Mutational analysis of a nanobody against a plasmid stabilization protein

A leucine on a strand near the target's amino terminus offered both its backbone and its side chain to the starting nanobody, beside a helical surface of leucines and arginines. The target was a plasmid stabilization protein from Alphaproteobacteria, possibly a single domain of it. All structures and binding effects described here were computed, not measured.

Target: MQTVELSAKALKQLRSLPLVDRDVLLNKLQTFAQTGRGDVKKLKGSHFFRLRHGDWRAVFDRKDNVLFVLDIAHRRDIYK

Starting nanobody: QVQLVESGGGLVQPGRSLRLSCAASGYIIEIQEFAWYRQAPGKQRELVASIITKGITVYADSVKGRFTISRDNGKNTVYLQMNSLKPEDTAVYYCNVWPDGYWGQGTQVTVSS

Predicted complex (target, then binder):
């Protein structure tokens, strides 16, 4: 089982999400860390992954039993 | 309606450890995030560590691997275990809650030989 950790940037981004989306996104991250289940894809040309909730994306790395979330943003903004 | 009291600060030598506590009292309904901030002389207050719902954590890069934030299962106290302390960690450490924005009075941590 992995633990979930956010970057300081991701924490600020999370605070700006609507409360319902924030709760669902956190639950999905925790579920993926615990079970490996979720809407997750590996990003082309990198070792990062993306978890999806509606139009929201969380970009994360996996290392040493830690799921480390680098970014949380709307799908239009996540790669700009 | 929420009061935060920090404790556990002090003067210690480099390489030693301290454990800060933040005791919350009052009506605790909407705390989604406990955070430790610090402010060194002449600097802006900065996030040190945060613990949010489901035990998910955040750490400033400067403290990763040395500091650990945790929350009591009894729910009223949050801790900051500070290991391998450096002079650069010298600051007043504040406990904060979000979204309500309450702050404690601060506790001084001084790391000096």
């Amino acid at each position: 089982m992995q633990t979930v950790e956010l970057s300081a940037k991701a924490l600020k981004q999370l605070r700006s999400l609507p409360l319902v989306d924030r709760d669902v996104l956190l639950n999905k991250l925790q579920t993926f860390a615990q079970t490996g289940r979720g809407d997750v894809k590996k990003l082309k040309g990198s070792h990062f992954f993306r978890l999806r909730h509606g139009d929201w994306r969380a970009v994360f790395d996996r290392k040493d039993n830690v799921l480390f979330v680098l970014d949380i943003a709307h799908r239009r903004d996540i790669y700009k | 309606q929420v009061q935060l009291v920090e404790s556990g600060g002090g003067l210690v030598q480099p390489g030693r450890s301290l454990r800060l506590s933040c005791a919350a009292s009052g009506y605790i309904i909407e705390i989604q995030e406990f955070a430790w901030y610090r402010q060194a002389p002449g600097k802006q207050r900065e996030l040190v560590a945060s613990i949010i719902t489901k035990g998910i954590t955040v750490y400033a890069d400067s403290v990763k691997g040395r500091f650990t934030i945790s929350r009591d299962n009894g729910k009223n106290t949050v801790y900051l275990q500070m290991n391998s302390l450096k002079p650069e960690d010298t600051a007043v450490y504040y406990c904060n809650v979000w979204p309500d924005g309450y702050w404690g009075q601060g506790t001084q941590v001084t790391v000096s030989s």

Residues were numbered sequentially along each chain, not by an antibody scheme. All mutations were made in the binder, and each trial was compared with the parent, the best design up to that point.

The first trial combined Thr57→Phe and Val58→Ala in CDR2. Thr57 had formed a backbone hydrogen bond with target Leu6, and Val58 had packed against target Leu6 and Leu11. With these mutations, the binder was predicted to grip the target better, and it became the parent. Phe57 lay against target Thr3 and paired its backbone with both Val4 and Leu6, while Ala58 kept the valine's partners. Binder Glu33 gained a salt bridge to target Arg22. Longer strand pairing may have helped, though neither mutation was tested alone.

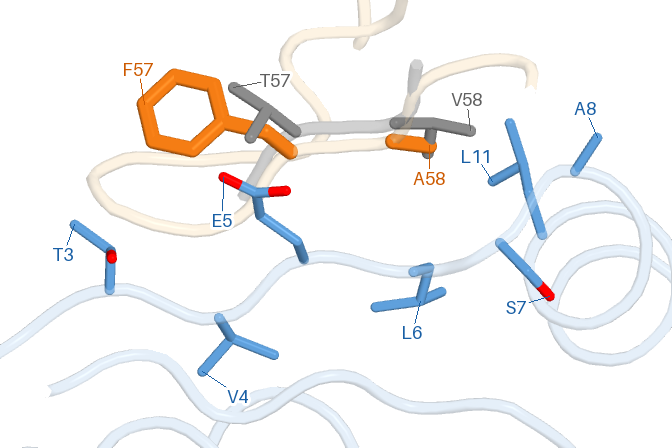
Thr57→Phe and Val58→Ala beside target Thr3, Val4, Leu6 and Leu11, with old side chains gray, new ones orange and target residues blue. Dashes in these pictures mark polar contacts in a single prediction; the text goes by what most predictions agree on, which may be fewer bonds.

Ile52→Glu, Lys54→Leu and Trp98→Tyr followed. Ile52 had contacted target Leu6, Leu11 and Leu26, Lys54 had made a backbone hydrogen bond to target Gln30, and Trp98 in CDR3 had rested on target Arg15 and Arg22. The parent was predicted to remain by far the better binder. The variant could not be placed reliably, plausibly because a carboxylate is costly to bury among leucines.

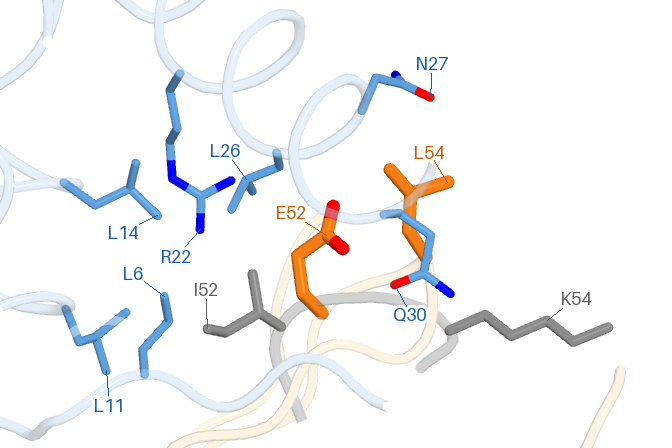
Ile52→Glu and Lys54→Leu near target Leu6, Leu11, Leu26 and Gln30.

The next trial made Ile52→Val, Gly55→His and Ile56→Leu. Beside the leucine-facing Ile52, Gly55 had paired with the backbone of target Val4, and Ile56 had touched target Val4 and Leu26. Predicted affinity declined sharply. His55 kept the backbone bond and Leu56 added target Leu6, but Val52 reached only Leu26. The shorter side chain may have left the leucine patch underfilled.

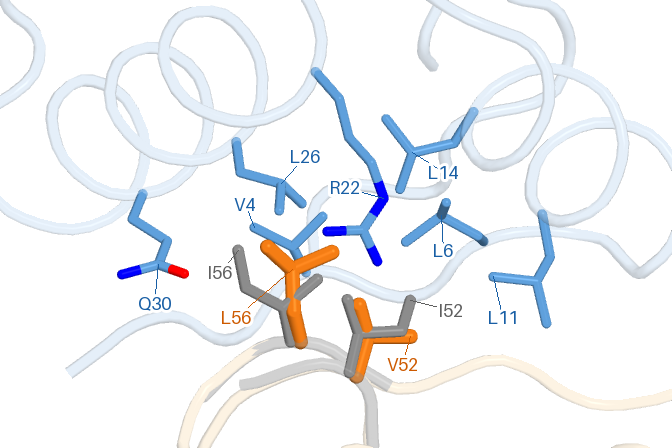
Ile56→Leu and Ile52→Val among target Val4, Leu6, Leu11 and Leu26.

Ile56→Phe, Phe57→Lys and Trp98→Glu replaced the two residues lying along the target strand and the tryptophan on the target arginines. Together they strongly disfavored binding in the model. Phe56 reached additional target residues, including Leu29, but Lys57 lost Thr3 and the bond to Val4. Glu98 found no stable partner despite its complementary charge. Binder Ile52 also left target Leu6 and Leu11, suggesting that the core packing had been disturbed.

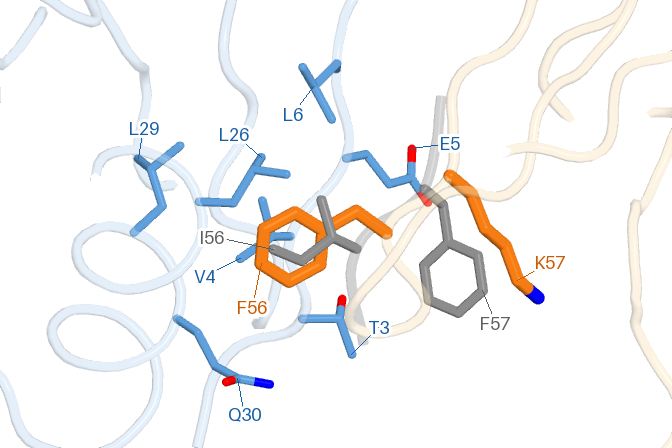
Ile56→Phe and Phe57→Lys with target Thr3, Val4, Leu6, Leu26 and Leu29.

Ser50→Leu and Ile56→Val altered a serine that only grazed target Leu11 and Arg15, and the isoleucine against target Val4 and Leu26. This binder was a much weaker predicted hit than the parent. Leu50 packed on target Leu11, and Val56 traded Leu26 for Leu6 and Gln30. Binder Glu33 and Tyr37 both lost target Arg15, so the leucine may have crowded that polar site.

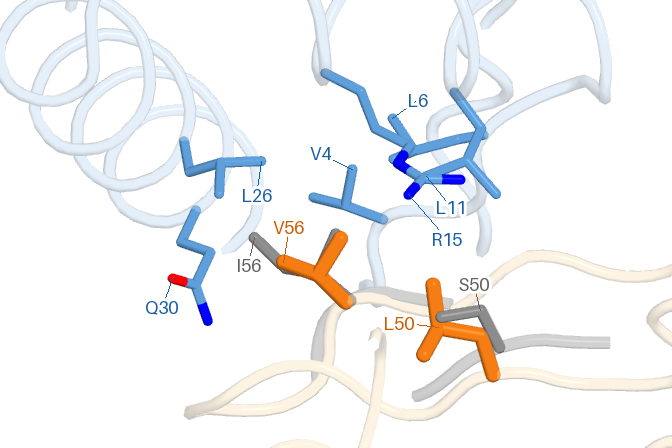
Ile56→Val and Ser50→Leu near target Val4, Leu11, Arg15 and Leu26.

Ile56→Ala, Phe57→Leu and Tyr59→His all fell along the paired strand, where Ile56 had touched target Val4 and Leu26, Phe57 had covered Thr3, and Tyr59 had packed on Glu5 and bonded to the Leu6 backbone. The variant was computed to bind far less readily. Ala56 retained only Val4, Leu57 kept just its backbone bonds, and His59 made only glancing contact. Lost nonpolar packing was a likely cause.

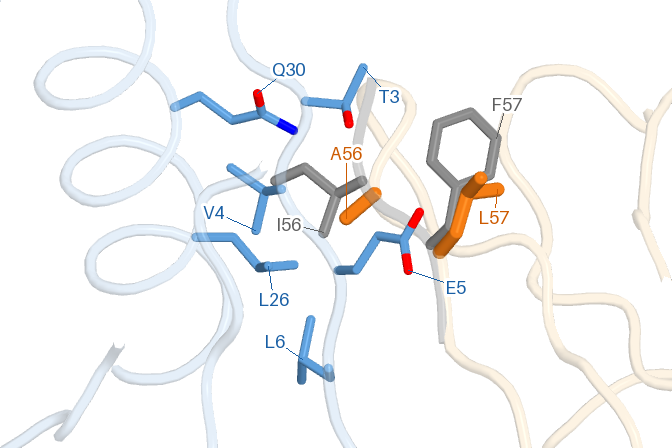
Phe57→Leu and Ile56→Ala beside target Thr3, Val4, Leu6 and Leu26.

Glu33→Phe in CDR1 was then paired with Phe57→Leu. The glutamate had formed salt bridges with target Arg15 and Arg22, and the phenylalanine had lain on target Thr3. The binder was predicted to hold the target much more weakly. Phe33 packed against both arginines and target Leu11 and Leu14, while Leu57 again missed Thr3. Nonpolar contact apparently could not replace charge pairing.

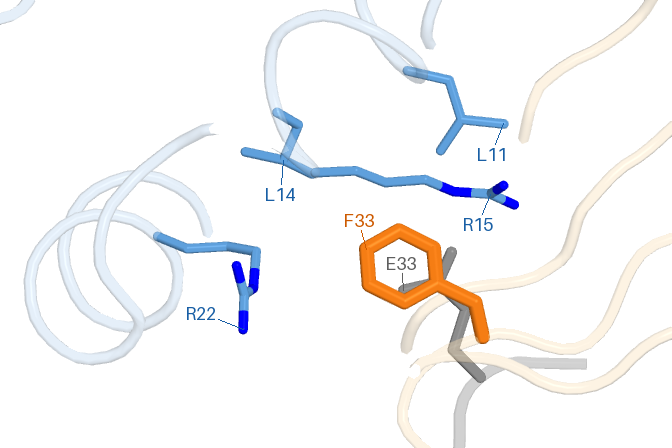
Glu33→Phe among target Leu11, Leu14, Arg15 and Arg22.

Ile52→Phe, Phe57→Thr and Trp98→Asn changed the residues on the target's leucine patch, Thr3 and arginine pair, respectively. The parent stayed ahead as a predicted binder. Phe52 exchanged target Leu6 for Leu14, Thr57 kept its backbone bonds without covering Thr3, and Asn98 scarcely reached Arg15. Binder Gly55 and Tyr59 lost their backbone bonds, which suggested looser strand pairing.

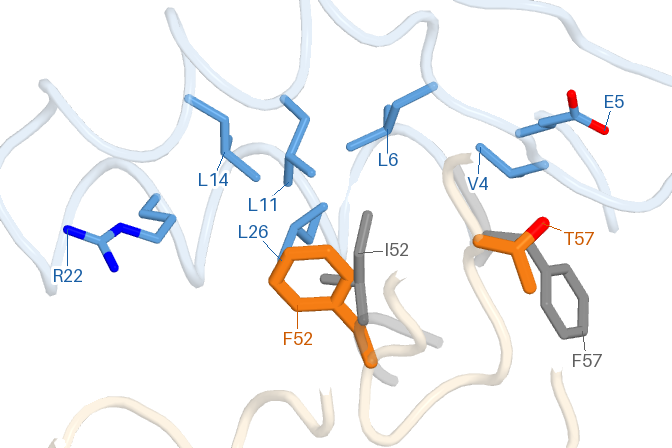
Ile52→Phe and Phe57→Thr near target Val4, Leu6, Leu11, Leu14 and Leu26.

Phe57→Leu and Tyr59→Asp removed the rings resting on target Thr3 and Glu5. Computed affinity fell steeply, and no dependable binding arrangement emerged. Repulsion between the new aspartate and target Glu5 was a reasonable explanation.

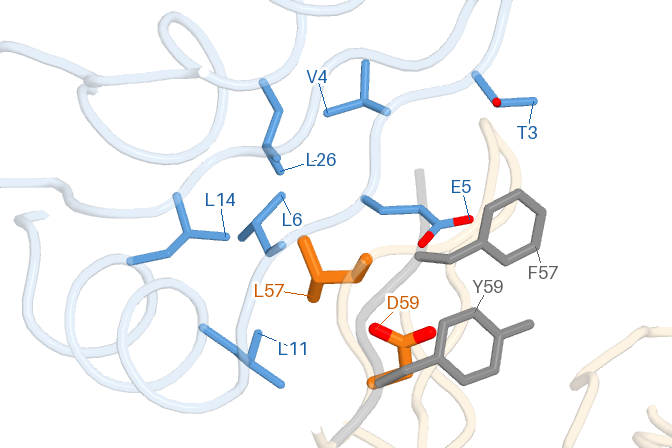
Phe57→Leu and Tyr59→Asp, overlaid on the parent's pose, beside target Thr3, Val4, Glu5 and Leu6.

Ile31→His, Ala58→Phe and Asp100→Ser spanned all three CDRs. Ala58 had touched target Leu6 and Leu11, whereas Ile31 and Asp100 had no persistent partners. The mutations favored binding in the model and were carried forward as the new parent. His31 packed against target Leu19 and Asp23, hydrogen-bonded to Asp23 and made a backbone hydrogen bond with Arg22. Phe58 covered target Ser7, Ala8 and Leu11, while Ser100 remained unengaged. The new polar anchor and broader aromatic surface probably outweighed the contacts lost by binder Tyr37 and Leu47.

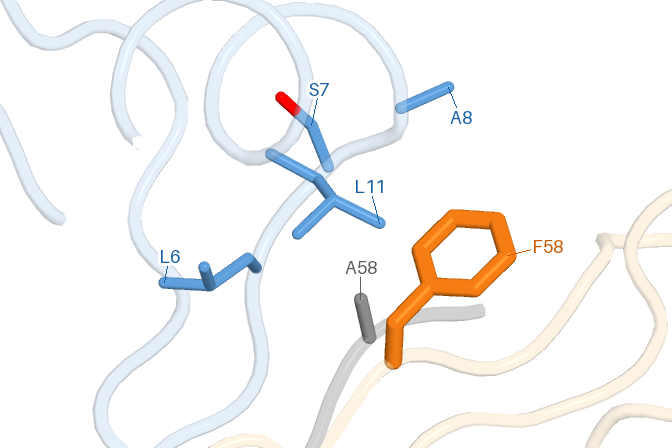
Ala58→Phe against target Leu6, Ser7, Ala8 and Leu11.

Ile52→Leu and Phe58→Trp made conservative changes on the target's leucine patch and its neighboring Ser7 and Ala8. The variant was a far weaker predicted hit. Both new residues kept their predecessors' partners, and Trp58 added target Leu6, but binder Gly55 and Phe57 lost their backbone bonds to target Val4. The altered shapes may have pried the strands apart.

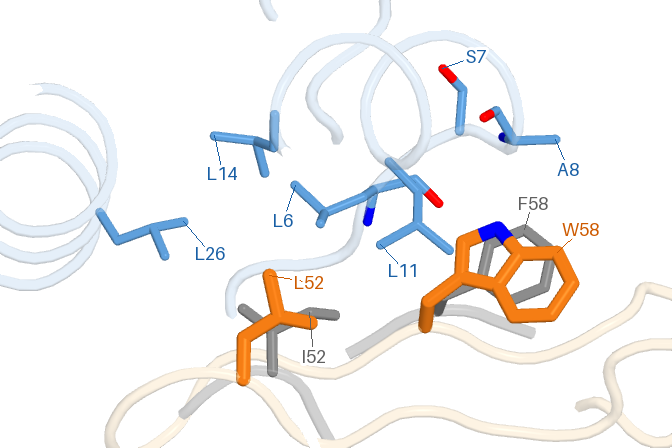
Phe58→Trp and Ile52→Leu with target Leu6, Ser7, Ala8, Leu11 and Leu26.

His31→Gly and Tyr59→Arg replaced the histidine bonded to target Arg22 and Asp23 and the tyrosine on target Glu5. The binder was expected to engage the target less readily. Arg59 formed a salt bridge with Glu5, but Gly31 made no lasting contact. The new ion pair apparently did not repay the loss of the histidine.

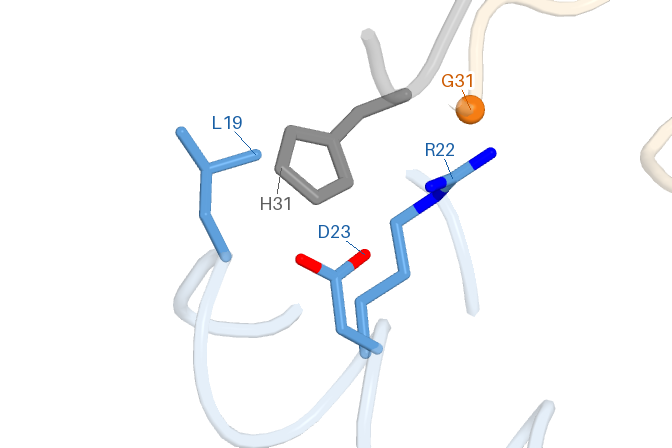
His31→Gly near target Leu19, Arg22 and Asp23.

His31→Phe, Ile52→Arg and Phe57→Tyr changed the contacts with target Asp23, the leucine patch and Thr3, respectively. The predicted grip was far worse, and the complex could not be modelled with confidence. Arginine would have brought a charge into the leucine patch, and the phenylalanine side chain could not have hydrogen-bonded to Asp23; either may have contributed.

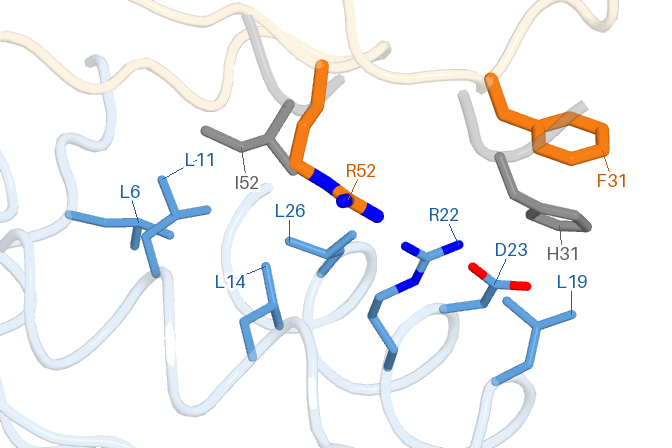
Ile52→Arg and His31→Phe, overlaid on the parent's pose, near target Leu6, Leu11, Asp23 and Leu26.

Ile52→Leu was next combined with Gly55→Ser and Phe58→Ile, at positions that had contacted the target's three leucines, its Val4 backbone, and its Ser7, Ala8 and Leu11. The parent was predicted to outperform this variant by a wide margin. Ser55 added a hydrogen bond to target Gln30, but Leu52 lost Leu6, and Ile58 gave up Ser7 and Ala8 for Leu6. Hydrophobicity alone seemed insufficient without the matching shape.

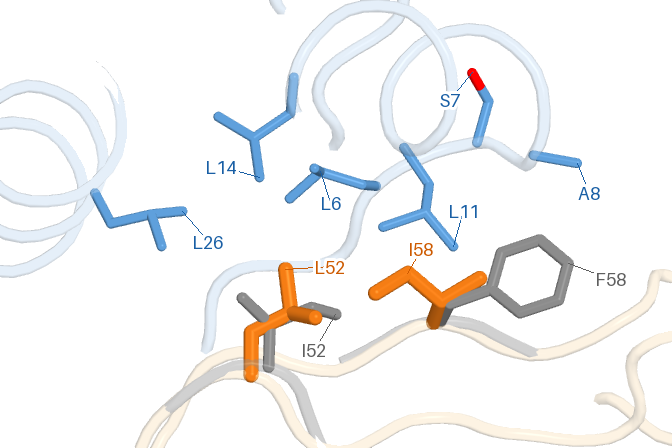
Ile52→Leu and Phe58→Ile among target Leu6, Ser7, Ala8, Leu11 and Leu26.

His31→Pro, Lys54→Thr and Phe58→Ser replaced residues that had engaged target Asp23, Gln30 and Leu11, among others. Modelled affinity declined. Thr54 preserved the backbone bond to Gln30, but Pro31 disengaged, and Ser58 touched and hydrogen-bonded only to target Leu6. Losing both rings probably accounted for the decline.

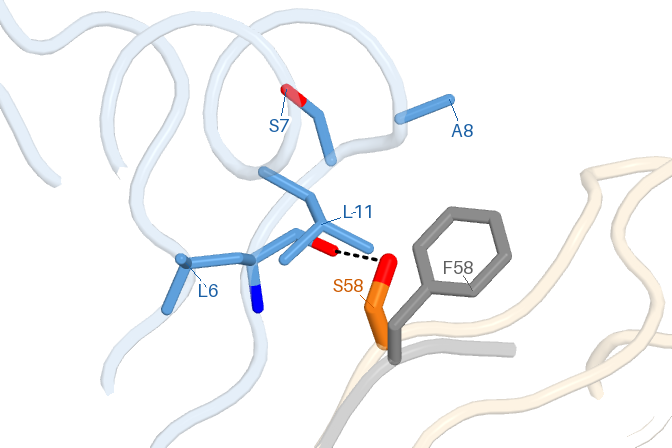
Phe58→Ser beside target Leu6, Ser7, Ala8 and Leu11.

Phe57→Met and Trp98→Leu substituted aliphatic chains for the rings on target Thr3 and Arg15. The pair disfavored predicted binding. Met57 reproduced the phenylalanine's contacts, whereas Leu98 hardly reached Arg15, and binder Ile52 slipped off target Leu6. A broad aromatic face may suit the arginine better than a small aliphatic one.

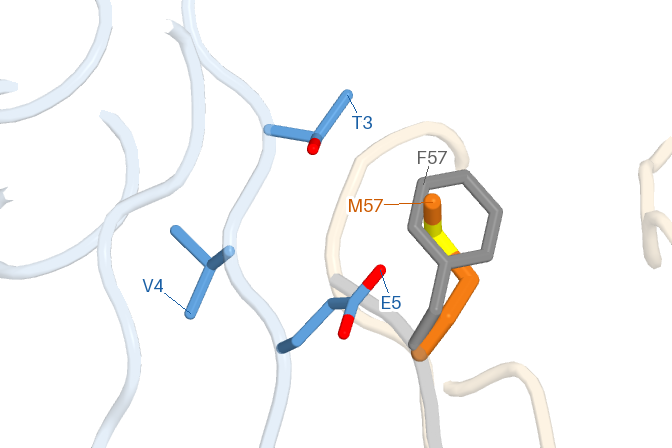
Phe57→Met along target Thr3, Val4 and Glu5.

Ile56→Val and Tyr59→Pro altered the isoleucine then contacting target Val4, Leu6, Leu26 and Gln30, and the tyrosine on target Glu5. The result was a much weaker hit in the prediction. Both new residues kept the same partners, so their contacts did not explain the loss. Proline may have distorted the binder's strand, or valine may have filled the space less completely.

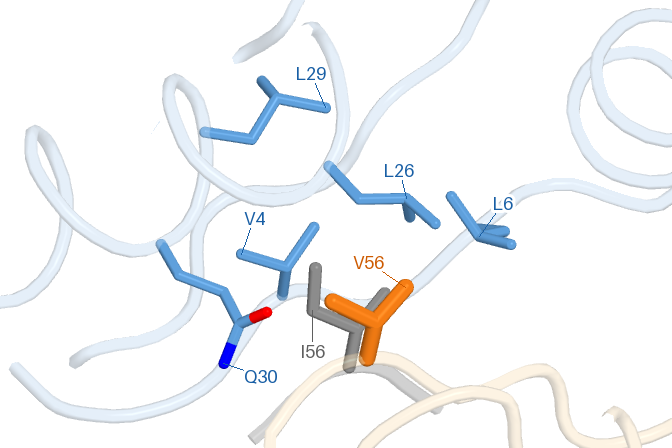
Ile56→Val among target Val4, Leu6, Leu26 and Gln30.

Phe57→Leu and Tyr59→Leu exchanged the rings on target Thr3 and Glu5 for leucines. The binder was predicted to bind about as before, and the parent was retained. Leu57 kept both backbone bonds and packed on Thr3 and Glu5, perhaps compensating for Leu59, which had no steady contact. Neither ring appeared essential here, suggesting that the earlier losses involving Phe57→Leu owed much to the accompanying mutations.

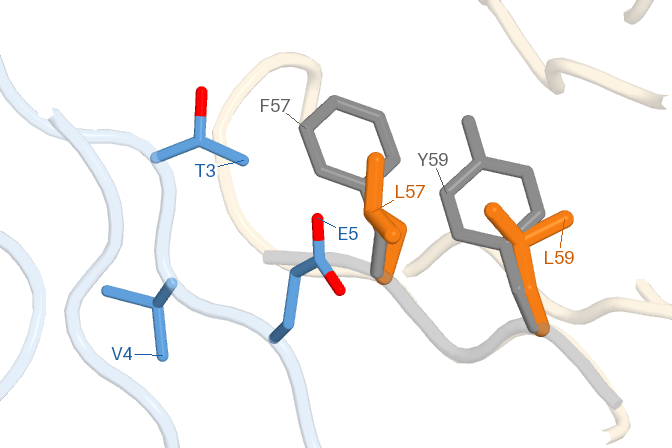
Phe57→Leu and Tyr59→Leu beside target Thr3, Val4 and Glu5.

The best design overall came from the tenth trial and was predicted to bind far better than the start, with a confidently modelled interface. It carried Ile31→His, Thr57→Phe, Val58→Phe (by way of alanine) and Asp100→Ser.

Final nanobody: QVQLVESGGGLVQPGRSLRLSCAASGYIIEHQEFAWYRQAPGKQRELVASIITKGIFFYADSVKGRFTISRDNGKNTVYLQMNSLKPEDTAVYYCNVWPSGYWGQGTQVTVSS

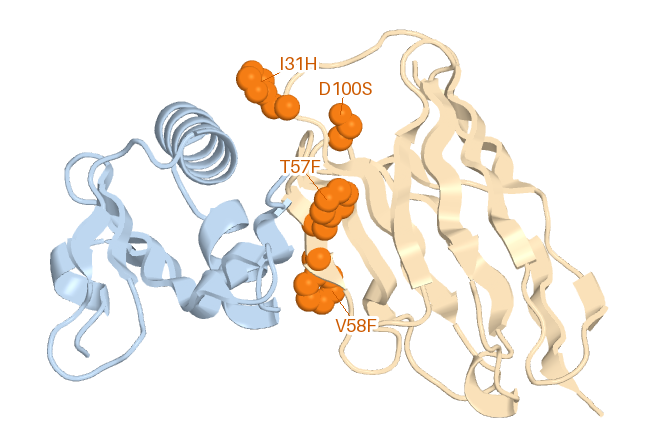
The final complex, with the target pale blue, the binder pale orange and side chains that differ from the start shown as orange spheres.

Although no mutation was tested alone, the predictions favored a CDR2 that paired with the backbone of target Val4 and Leu6 through binder positions 55 and 57. They favored isoleucine at binder positions 52 and 56, against target Val4, Leu6, Leu11 and Leu26; every variant replacing either one fared worse. Phenylalanine suited position 58, over target Ser7, Ala8 and Leu11, while positions 57 and 59 tolerated a pair of leucines. On the target's helical surface, the preferred partners were binder Glu33 for Arg15 and Arg22, His31 for Asp23, and Trp98 for Arg15. The predictions argued against charge at position 52, aspartate or proline at 59, added bulk at 50, and trading the salt bridges or strand pairing for extra nonpolar contact.